The target is a TraR/DksA family transcriptional regulator from Candidatus Jorgensenbacteria.

Target sequence: MSLSEKQIKEFETRLLAEKKEIEEGIEKMRADLDFGDDTDHLDEEADETEEMTKFIGVKKPLEEKMAAIDVALERIKNGTYDKCESCGKEIELEVLEAAPESGLCKSCKIK

Starting antibody Fv, numbered sequentially along each chain: VH: DVQLQESGPSLVKPSQTLSLTCSVTGDSISRRDWSWIRKFPGNRLEYMGYVNPLGETSYNPSLKSRISITRDTSKNQYYLDLNSVTTEDTATYYCANGYLTYWGQGTLVTVSA VL: DIVLTQSPATLSVTPGNSVSLSCRASQSVNSELHWYQQKSHESPRLLIKAASTLMSGIPSRFSGSGSGTDFTLSINSVETEDFGMYFCQQDYTDLDTFGGGTKLEIK

The predicted pose of the binder on its target:
């Protein structure tokens, strides 16, 4: 029932890899916005505002996932990764396999 | 339902590089550790190494710098390269997940002049 | 490296009888000891994880026990489909190791 040290290490490396992918994805999107190599078509402020609004709309859920990842990584350091933050019972392996950043067991997640 | 399948040559000459591919379906190879294991004639199993979700590797010291495990997450494949082979590298090679719960079918590689 | 020593190397048994297979580790692996069956021309199959946890789909005649350095796989009332090789494996350290195997054969 408790996660082994090997399982916790594997989840930790997954969390770090997911965070890195998110960070790189956000930076790529920001870089694409900064450099209109295109010289004559962004005469309208509305076009630039629309692109920025779309960027913010995509970025926000990724930042929320990164925050959950950071919390999960801290819980690994504190030795509480596999304990539900709501009820204190062990989080099911299937929940962590599906979403390693989860802090809630199956029953608390449904509530 | 994770499935793994090894592919590559069945015959390799001494001093050459043995190269194998593991194709994975039913899971993303970016999510967990992925391993190579081999079974020698006479039924001895040897763990060769793994690659983790960060792309970092860990190798059996007995294989030293001869082994390389790499991956291509866009193809959902990972690879084994074993350099400077000898006849003692003749074995059935398996790919498997990090917990060794899902195994490929195995591929016999014979090293012979 | 953690050395896993399996005994006996070969075990001859008449179907219907019970057997026990031994695996001894050179240092403690706590409960991180796993048992595999491998029949001819097949891939290894995980039977028991973490010393005593029976995997889904494995017949209840299989059981595992032990911790630390001494581990046992038991088969109650061996059936003809049980003949083959049995390996123990540890993953307590970063380098997994396997035992040399026990061949279970018909007497």
């Amino acid at each position: 029932m408790s996660l082994s040290e090997k399982q916790i290490k594997e989840f930790e490396t997954r969390l770090l890899a997911e965070k890195k992918e998110i960070e790189e994805g956000i930076e790529k999107m920001r870089a694409d916005l900064d450099f209109g190599d295109d010289t004559d078509h962004l005469d309208e402020e509305a076009d630039e505002t629309e692109e920025m609004t779309k960027f913010i709309g995509v970025k926000k859920p990724l930042e929320e996932k990164m925050a959950a990842i950071d919390v999960a990584l801290e819980r690994i350091k504190n030795g509480t990764y596999d304990k539900c933050e709501s009820c204190g019972k062990e989080i099911e392996l299937e929940v962590l396999e599906a979403a390693p950043e989860s802090g809630l067991c199956k029953s608390c997640k449904i509530k | 339902d994770v499935q793994l399948q090894e592919s590559g040559p069945s015959l390799v000459k001494p001093s050459q590089t043995l190269s194998l591919t593991c194709s994975v379906t039913g899971d993303s190879i970016s999510r967990r550790d992925w391993s190579w294991i081999r079974k020698f004639p006479g039924n001895r199993l040897e763990y060769m190494g793994y690659v983790n979700p960060l792309g970092e590797t860990s190798y059996n010291p007995s294989l030293k710098s001869r082994i390389s495990i790499t991956r291509d997450t866009s193809k959902n494949q990972y690879y084994l390269d074993l350099n400077s082979v000898t006849t003692e590298d003749t074995a059935t090679y398996y790919c498997a997940n990090g917990y060794l719960t899902y195994w490929g079918q195995g591929t016999l590689v014979t090293v012979s002049a | 490296d953690i050395v896993l020593t399996q005994s006996p190397a070969t075990l001859s048994v008449t179907p219907g009888n019970s057997v026990s297979l031994s695996c001894r580790a050179s240092q403690s692996v706590n409960s991180e000891l796993h048992w595999y069956q491998q029949k001819s021309h097949e891939s290894p199959r995980l039977l028991i994880k973490a010393a005593s946890t029976l995997m889904s789909g494995i017949p209840s005649r299989f059981s595992g026990s032990g911790s630390g350095t001494d581990f046992t796989l038991s088969i109650n009332s061996v059936e003809t489909e049980d003949f083959g090789m049995y390996f123990c494996q540890q993953d307590y350290t970063d380098l997994d190791t396997f035992g040399g195997g026990t061949k279970l054969e018909i007497k």

Every structure and binding outcome described here is a computational prediction, and none has been measured.

## Mutant 1: VH P53V

VH P53, in CDR-H2, packs against T13 and R14 on a target helix. Swapping it for valine is predicted to be unfavorable for binding. No reliable pose emerges, perhaps because the loop depends on proline's rigidity.

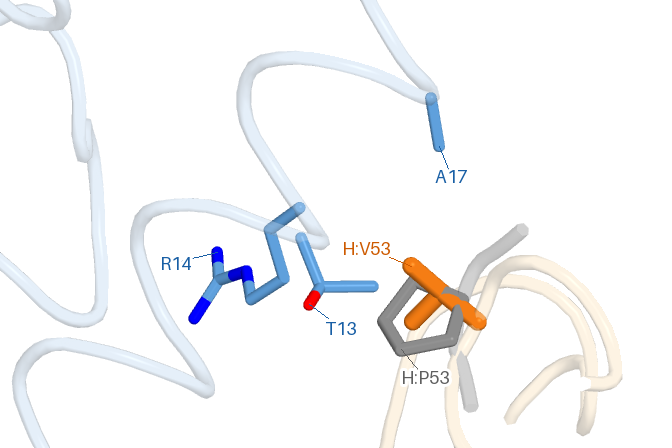
VH P53V beside target T13, R14 and A17, with the old side chain gray, the new one orange and target residues blue. Dashes in these pictures mark polar contacts in a single prediction; a bond that most other predictions lack is treated as absent in the text.

## Mutant 2: VH P53L

Consider next a leucine in place of the same proline, against target T13 and R14. This swap is predicted to hurt binding. The pose is again uncertain, suggesting that extra hydrophobic bulk cannot replace the compact ring.

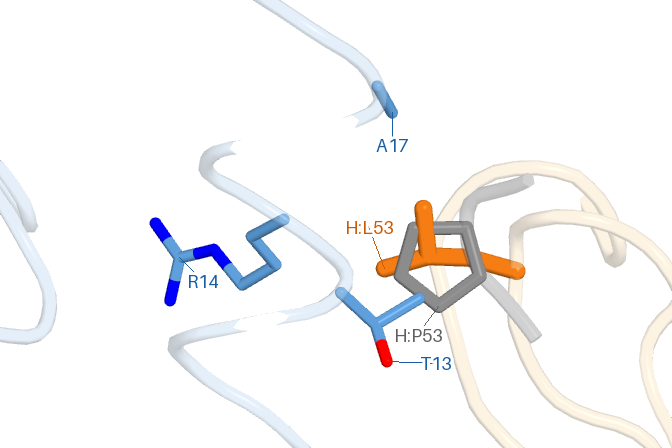
VH P53L with target T13, R14 and A17.

## Mutant 3: VH L54I

The neighboring VH L54 rests on target T13, L16 and A17. Upon its swap to isoleucine, the complex is predicted to form less readily, and no dependable pose is found. Because the two residues are isomers, the position of the branch probably matters.

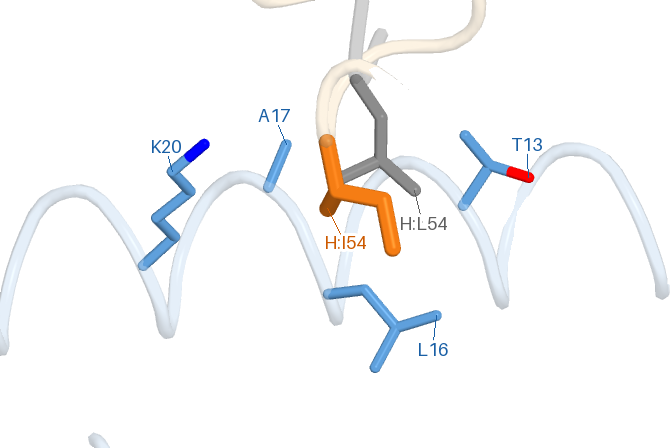
VH L54I with target T13, L16, A17 and K20.

## Mutant 4: VH G98K

VH G98, in CDR-H3, makes a backbone hydrogen bond to target K6. Predicted binding by the G98K mutant trails that of the parent, still the starting design. Its contacts are unresolved, but a positive charge may be unwelcome near target K6 and K9.

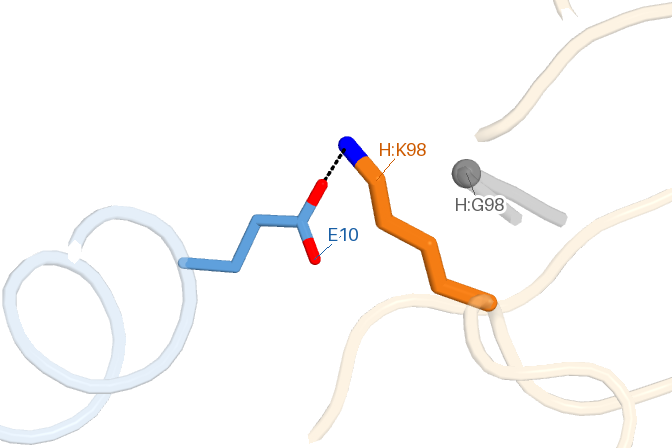
VH G98K with target E10.

## Mutant 5: VH P53Q

This swap puts a flexible, polar glutamine where VH P53 meets target T13 and R14. Compared with the parent, it produces looser predicted binding and no trustworthy pose. Polar and hydrophobic replacements thus fare alike, which points to the shape of proline itself.

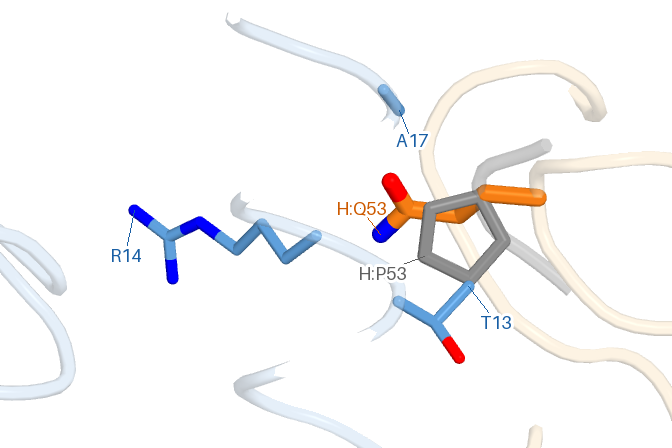
VH P53Q with target T13, R14 and A17.

## Mutant 6: VH G98W

Tryptophan replaces VH G98, whose only contact is its backbone hydrogen bond to target K6. The mutant is predicted to bind the target better and becomes the parent.

The bond survives, and the indole packs against target K6, K9 and E10, whose long side chains offer aliphatic surface beneath their charged tips. This packing apparently outweighs two losses: the hydrogen bond from VH R31 to the backbone of target E97, and the contact between VH L54 and target T13.

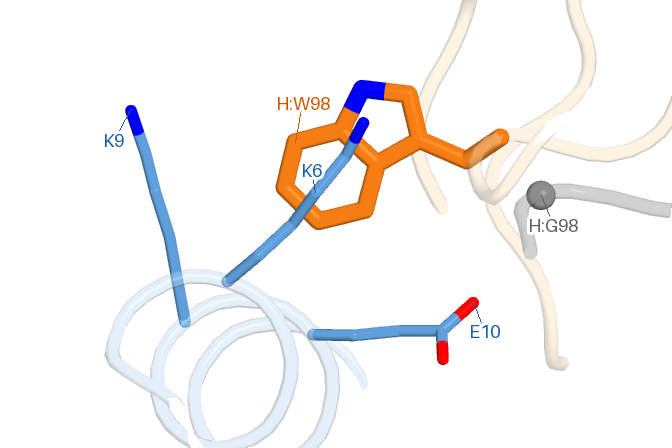
VH G98W with target K6, K9 and E10.

## Mutant 7: VH W98V

Valine now replaces the VH tryptophan lying across target K6, K9 and E10. The predicted effect on binding is unfavorable. The backbone bond to K6 remains, but the packing disappears, as does the backbone hydrogen bond from VH D33 to target E10. Valine seems too short to cover this surface.

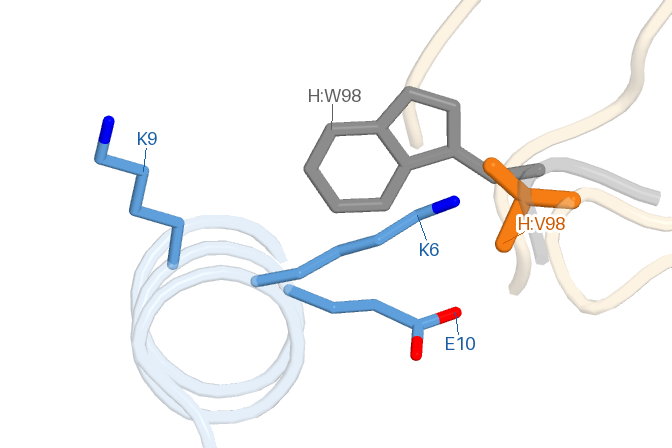
VH W98V with target K6, K9 and E10.

## Mutant 8: VH L54K

Take next a lysine at VH L54, which in this parent touches target L16 and A17. It is predicted to hurt binding severely, leaving no credible pose. A charged group is probably costly on this nonpolar patch.

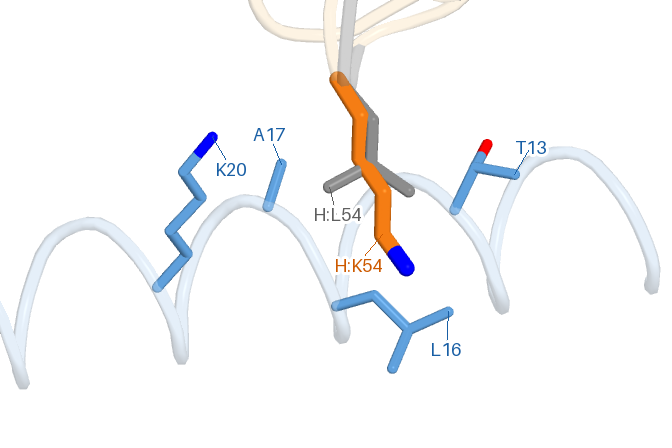
VH L54K laid onto the parent's pose, with target T13, L16, A17 and K20.

## Mutant 9: VH R31D+R32D

Both CDR-H1 arginines lie near the like-charged target R14, and VH R32 forms a salt bridge with target E97. Upon their swap to aspartate, the complex is predicted to form far less readily, with no settled pose. Together with VH D33 they make an acidic run that may repel target E10 and E97, although neither swap can be blamed individually.

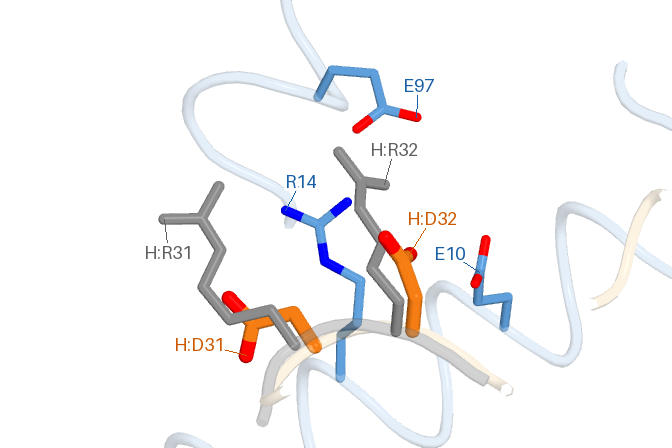
VH R31D+R32D laid onto the parent's pose, with target E10, R14 and E97.

## Mutant 10: VL D91P

VL D91, in CDR-L3, packs against target K6 and forms a salt bridge with it. Predicted binding by the D91P mutant falls far behind that of the parent, and its pose is unreliable. Proline removes the charge partner and may also distort the loop.

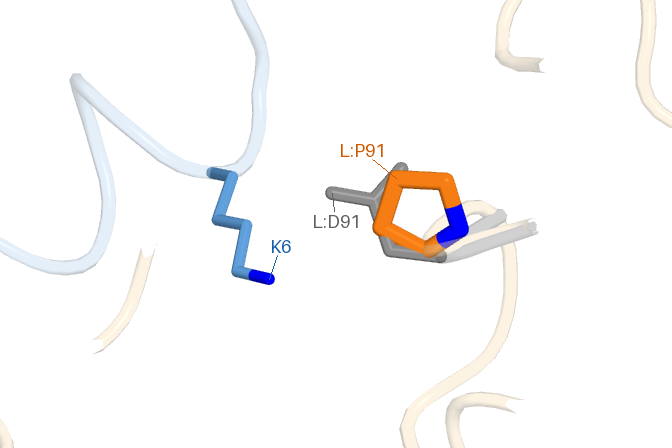
VL D91P laid onto the parent's pose, with target K6.

## Mutant 11: VH R31Y

Tyrosine replaces VH R31, whose positive charge sits close to target R14. The swap produces much looser predicted binding, with no convincing pose. Removing the like charge is evidently not enough, and the large ring may fit poorly.

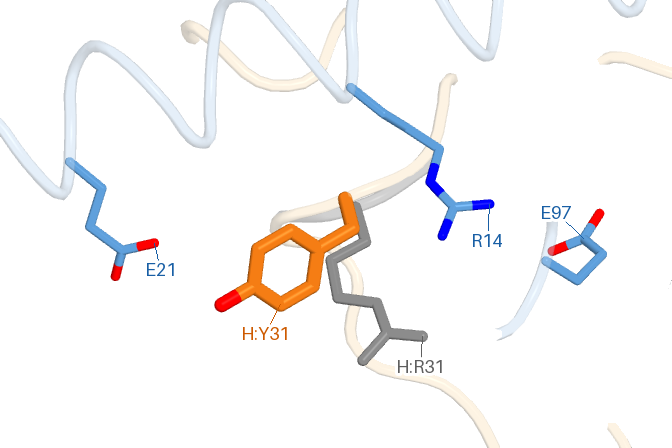
VH R31Y laid onto the parent's pose, with target R14, E21 and E97.

## Mutant 12: VH R32H+D33H

VH R32 pairs with target E97 but lies near R14, while VH D33 holds target E10 through a backbone hydrogen bond despite their shared negative charge. With histidine at both positions, the mutant is predicted to bind better and is carried forward.

VH H32 only grazes target E10 and E97. VH H33 keeps the backbone bond, adds another hydrogen bond to E10 and packs on E10 and T13, while VH L54 regains target T13. These contacts and the relief of like charges plausibly repay the lost salt bridge, but the gain belongs to the pair of swaps.

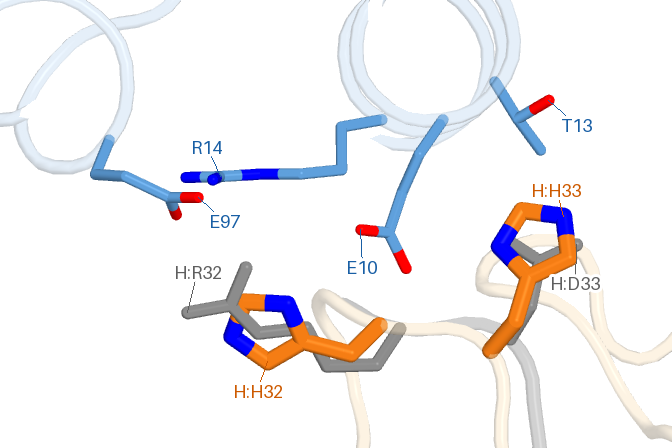
VH R32H+D33H with target E10, T13, R14 and E97.

## Mutant 13: VH P53V+W98F

These swaps alter the VH proline on target T13 and R14 and the VH tryptophan on target K6, K9 and E10. Together they are predicted to be strongly unfavorable, and no firm pose is obtained. P53V was already detrimental in an earlier parent, so the effect of phenylalanine alone remains unknown.

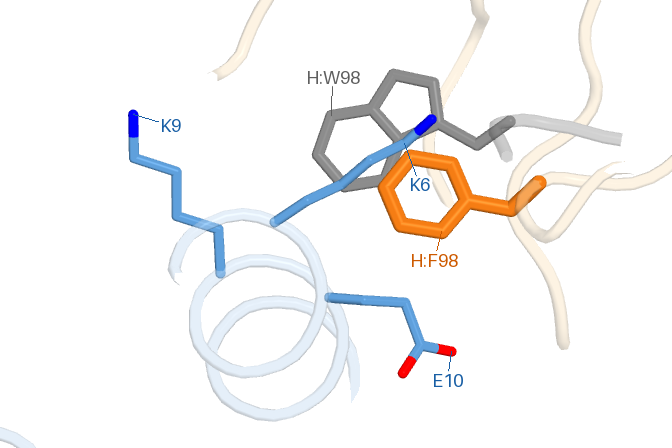
VH W98F, one of the two swaps, with target K6, K9 and E10.

## Mutant 14: VH R31H

Consider histidine at VH R31, which in this parent packs against target R14 despite their like charges. The swap is predicted to help binding and is retained. VH H31 still packs on R14, without the charge conflict. A small, mostly neutral ring apparently suits a site where the larger tyrosine did not.

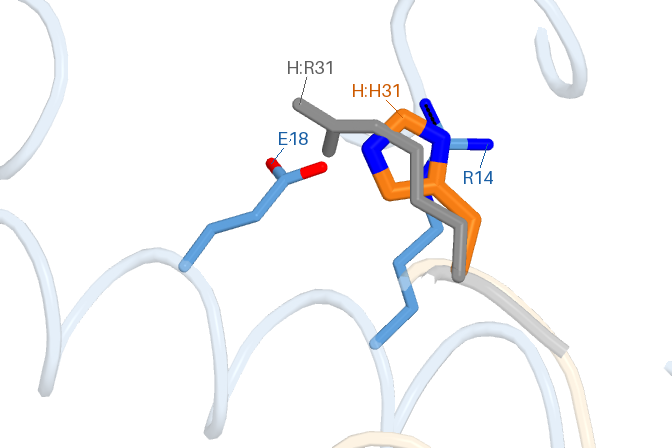
VH R31H with target R14 and E18.

## Mutant 15: VL D94A

VL D94, in CDR-L3, began with a salt bridge to target K9 but now only brushes it. Upon its swap to alanine, the complex is predicted to form less readily. Alanine makes no stable target contact, and target E10 loses its packing with VH H32 and a hydrogen bond with VH H33. The aspartate may contribute through longer-range attraction or loop conformation.

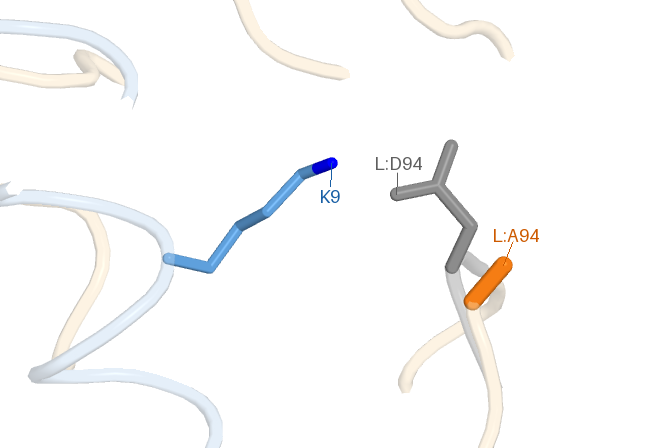
VL D94A with target K9.

## Mutant 16: VH L54H

Histidine replaces VH L54 on target T13, L16 and A17. Predicted binding by this mutant trails the parent's by a wide margin, and its pose is indeterminate. A polar ring, like lysine, seems ill suited to this largely nonpolar patch.

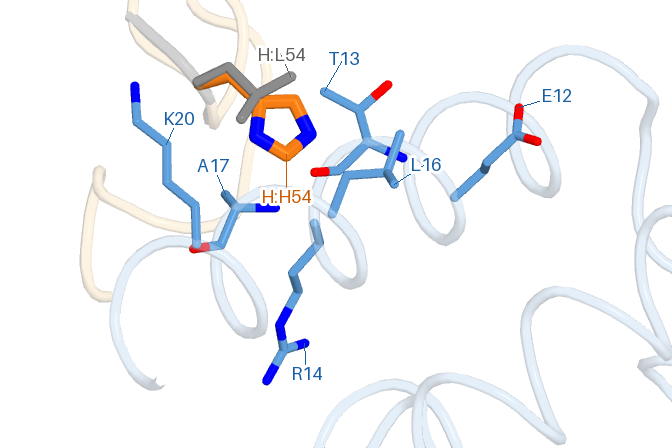
VH L54H laid onto the parent's pose, with target E12, T13, R14, L16, A17 and K20.

## Mutant 17: VL D94S

Serine replaces VL D94 and its marginal contact with target K9. This produces looser predicted binding than the parent's, and the serine holds no lasting contact with the target. Both replacements remove a negative charge, which may matter, although the direct contacts do not explain the decline.

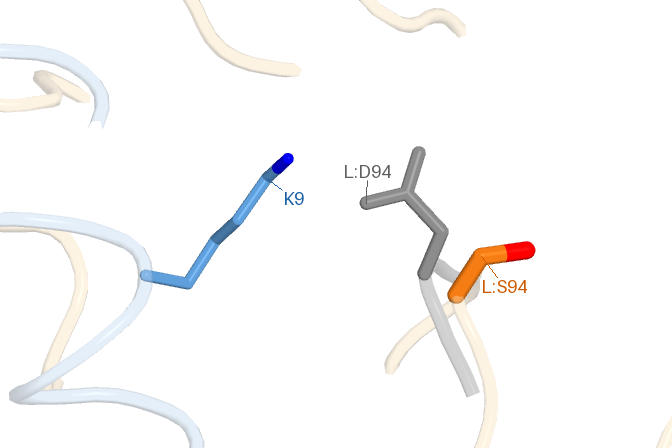
VL D94S with target K9.

## Mutant 18: VH Y99L

VH Y99, in CDR-H3, packs on target K6, Q7 and E10 and hydrogen bonds to E10. With leucine there, the mutant is predicted to bind better and becomes the parent.

VH L99 touches only target K6, and VH H33 loses one hydrogen bond to E10. However, VL D96 recovers the salt bridge to target K6 that it had in the starting design. The smaller residue may let K6 settle against the VL aspartates, but the contacts only partly account for the gain.

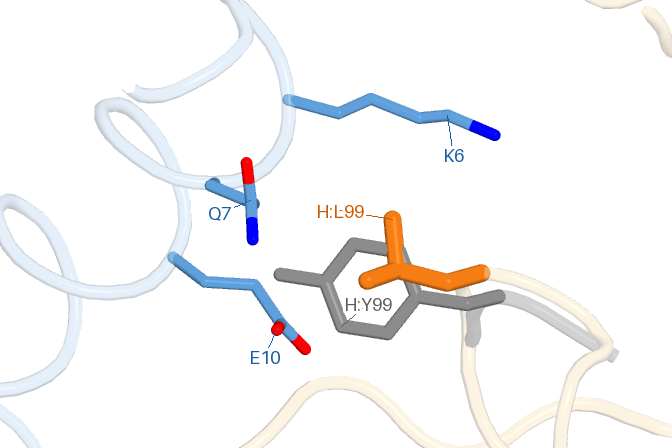
VH Y99L with target K6, Q7 and E10.

## The resulting design

The best design overall carries VH R31H+R32H+D33H+G98W+Y99L with VL unchanged. It is predicted to bind far better than the starting design, and its interface is modelled with confidence.

Final sequence: VH: DVQLQESGPSLVKPSQTLSLTCSVTGDSISHHHWSWIRKFPGNRLEYMGYVNPLGETSYNPSLKSRISITRDTSKNQYYLDLNSVTTEDTATYYCANWLLTYWGQGTLVTVSA VL: DIVLTQSPATLSVTPGNSVSLSCRASQSVNSELHWYQQKSHESPRLLIKAASTLMSGIPSRFSGSGSGTDFTLSINSVETEDFGMYFCQQDYTDLDTFGGGTKLEIK

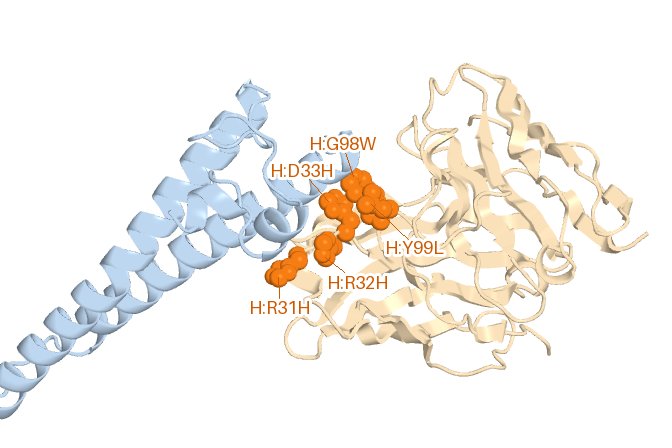
The whole final complex, with the target pale blue, the binder pale orange and side chains that differ from the start as orange spheres.

## What the target favors

The predictions favor a binder that follows the target helix from K6 to A17. Target K6 takes acidic partners at VL D91 and D96, with VH L99 packed alongside, while the broad ring of VH W98 covers target K6, K9 and E10. Aspartate is also preferred at VL 94, despite its slight contact.

Midway along the helix, histidines are favored over the original charged CDR-H1 residues. VH H31 packs on target R14, VH H32 and H33 pack against and hydrogen bond to target E10, and H33 also reaches T13. In CDR-H2, VH N52 touches target T13, the rigid VH P53 fits T13 and R14, and the nonpolar VH L54 covers T13, L16 and A17.

The predictions disfavor every replacement tried at VH 53 and 54, especially lysine or histidine at 54. They also argue against lysine or a small side chain at VH 98, tyrosine at VH 31, paired aspartates at VH 31 and 32, and the swaps that remove the acids at VL 91 and 94.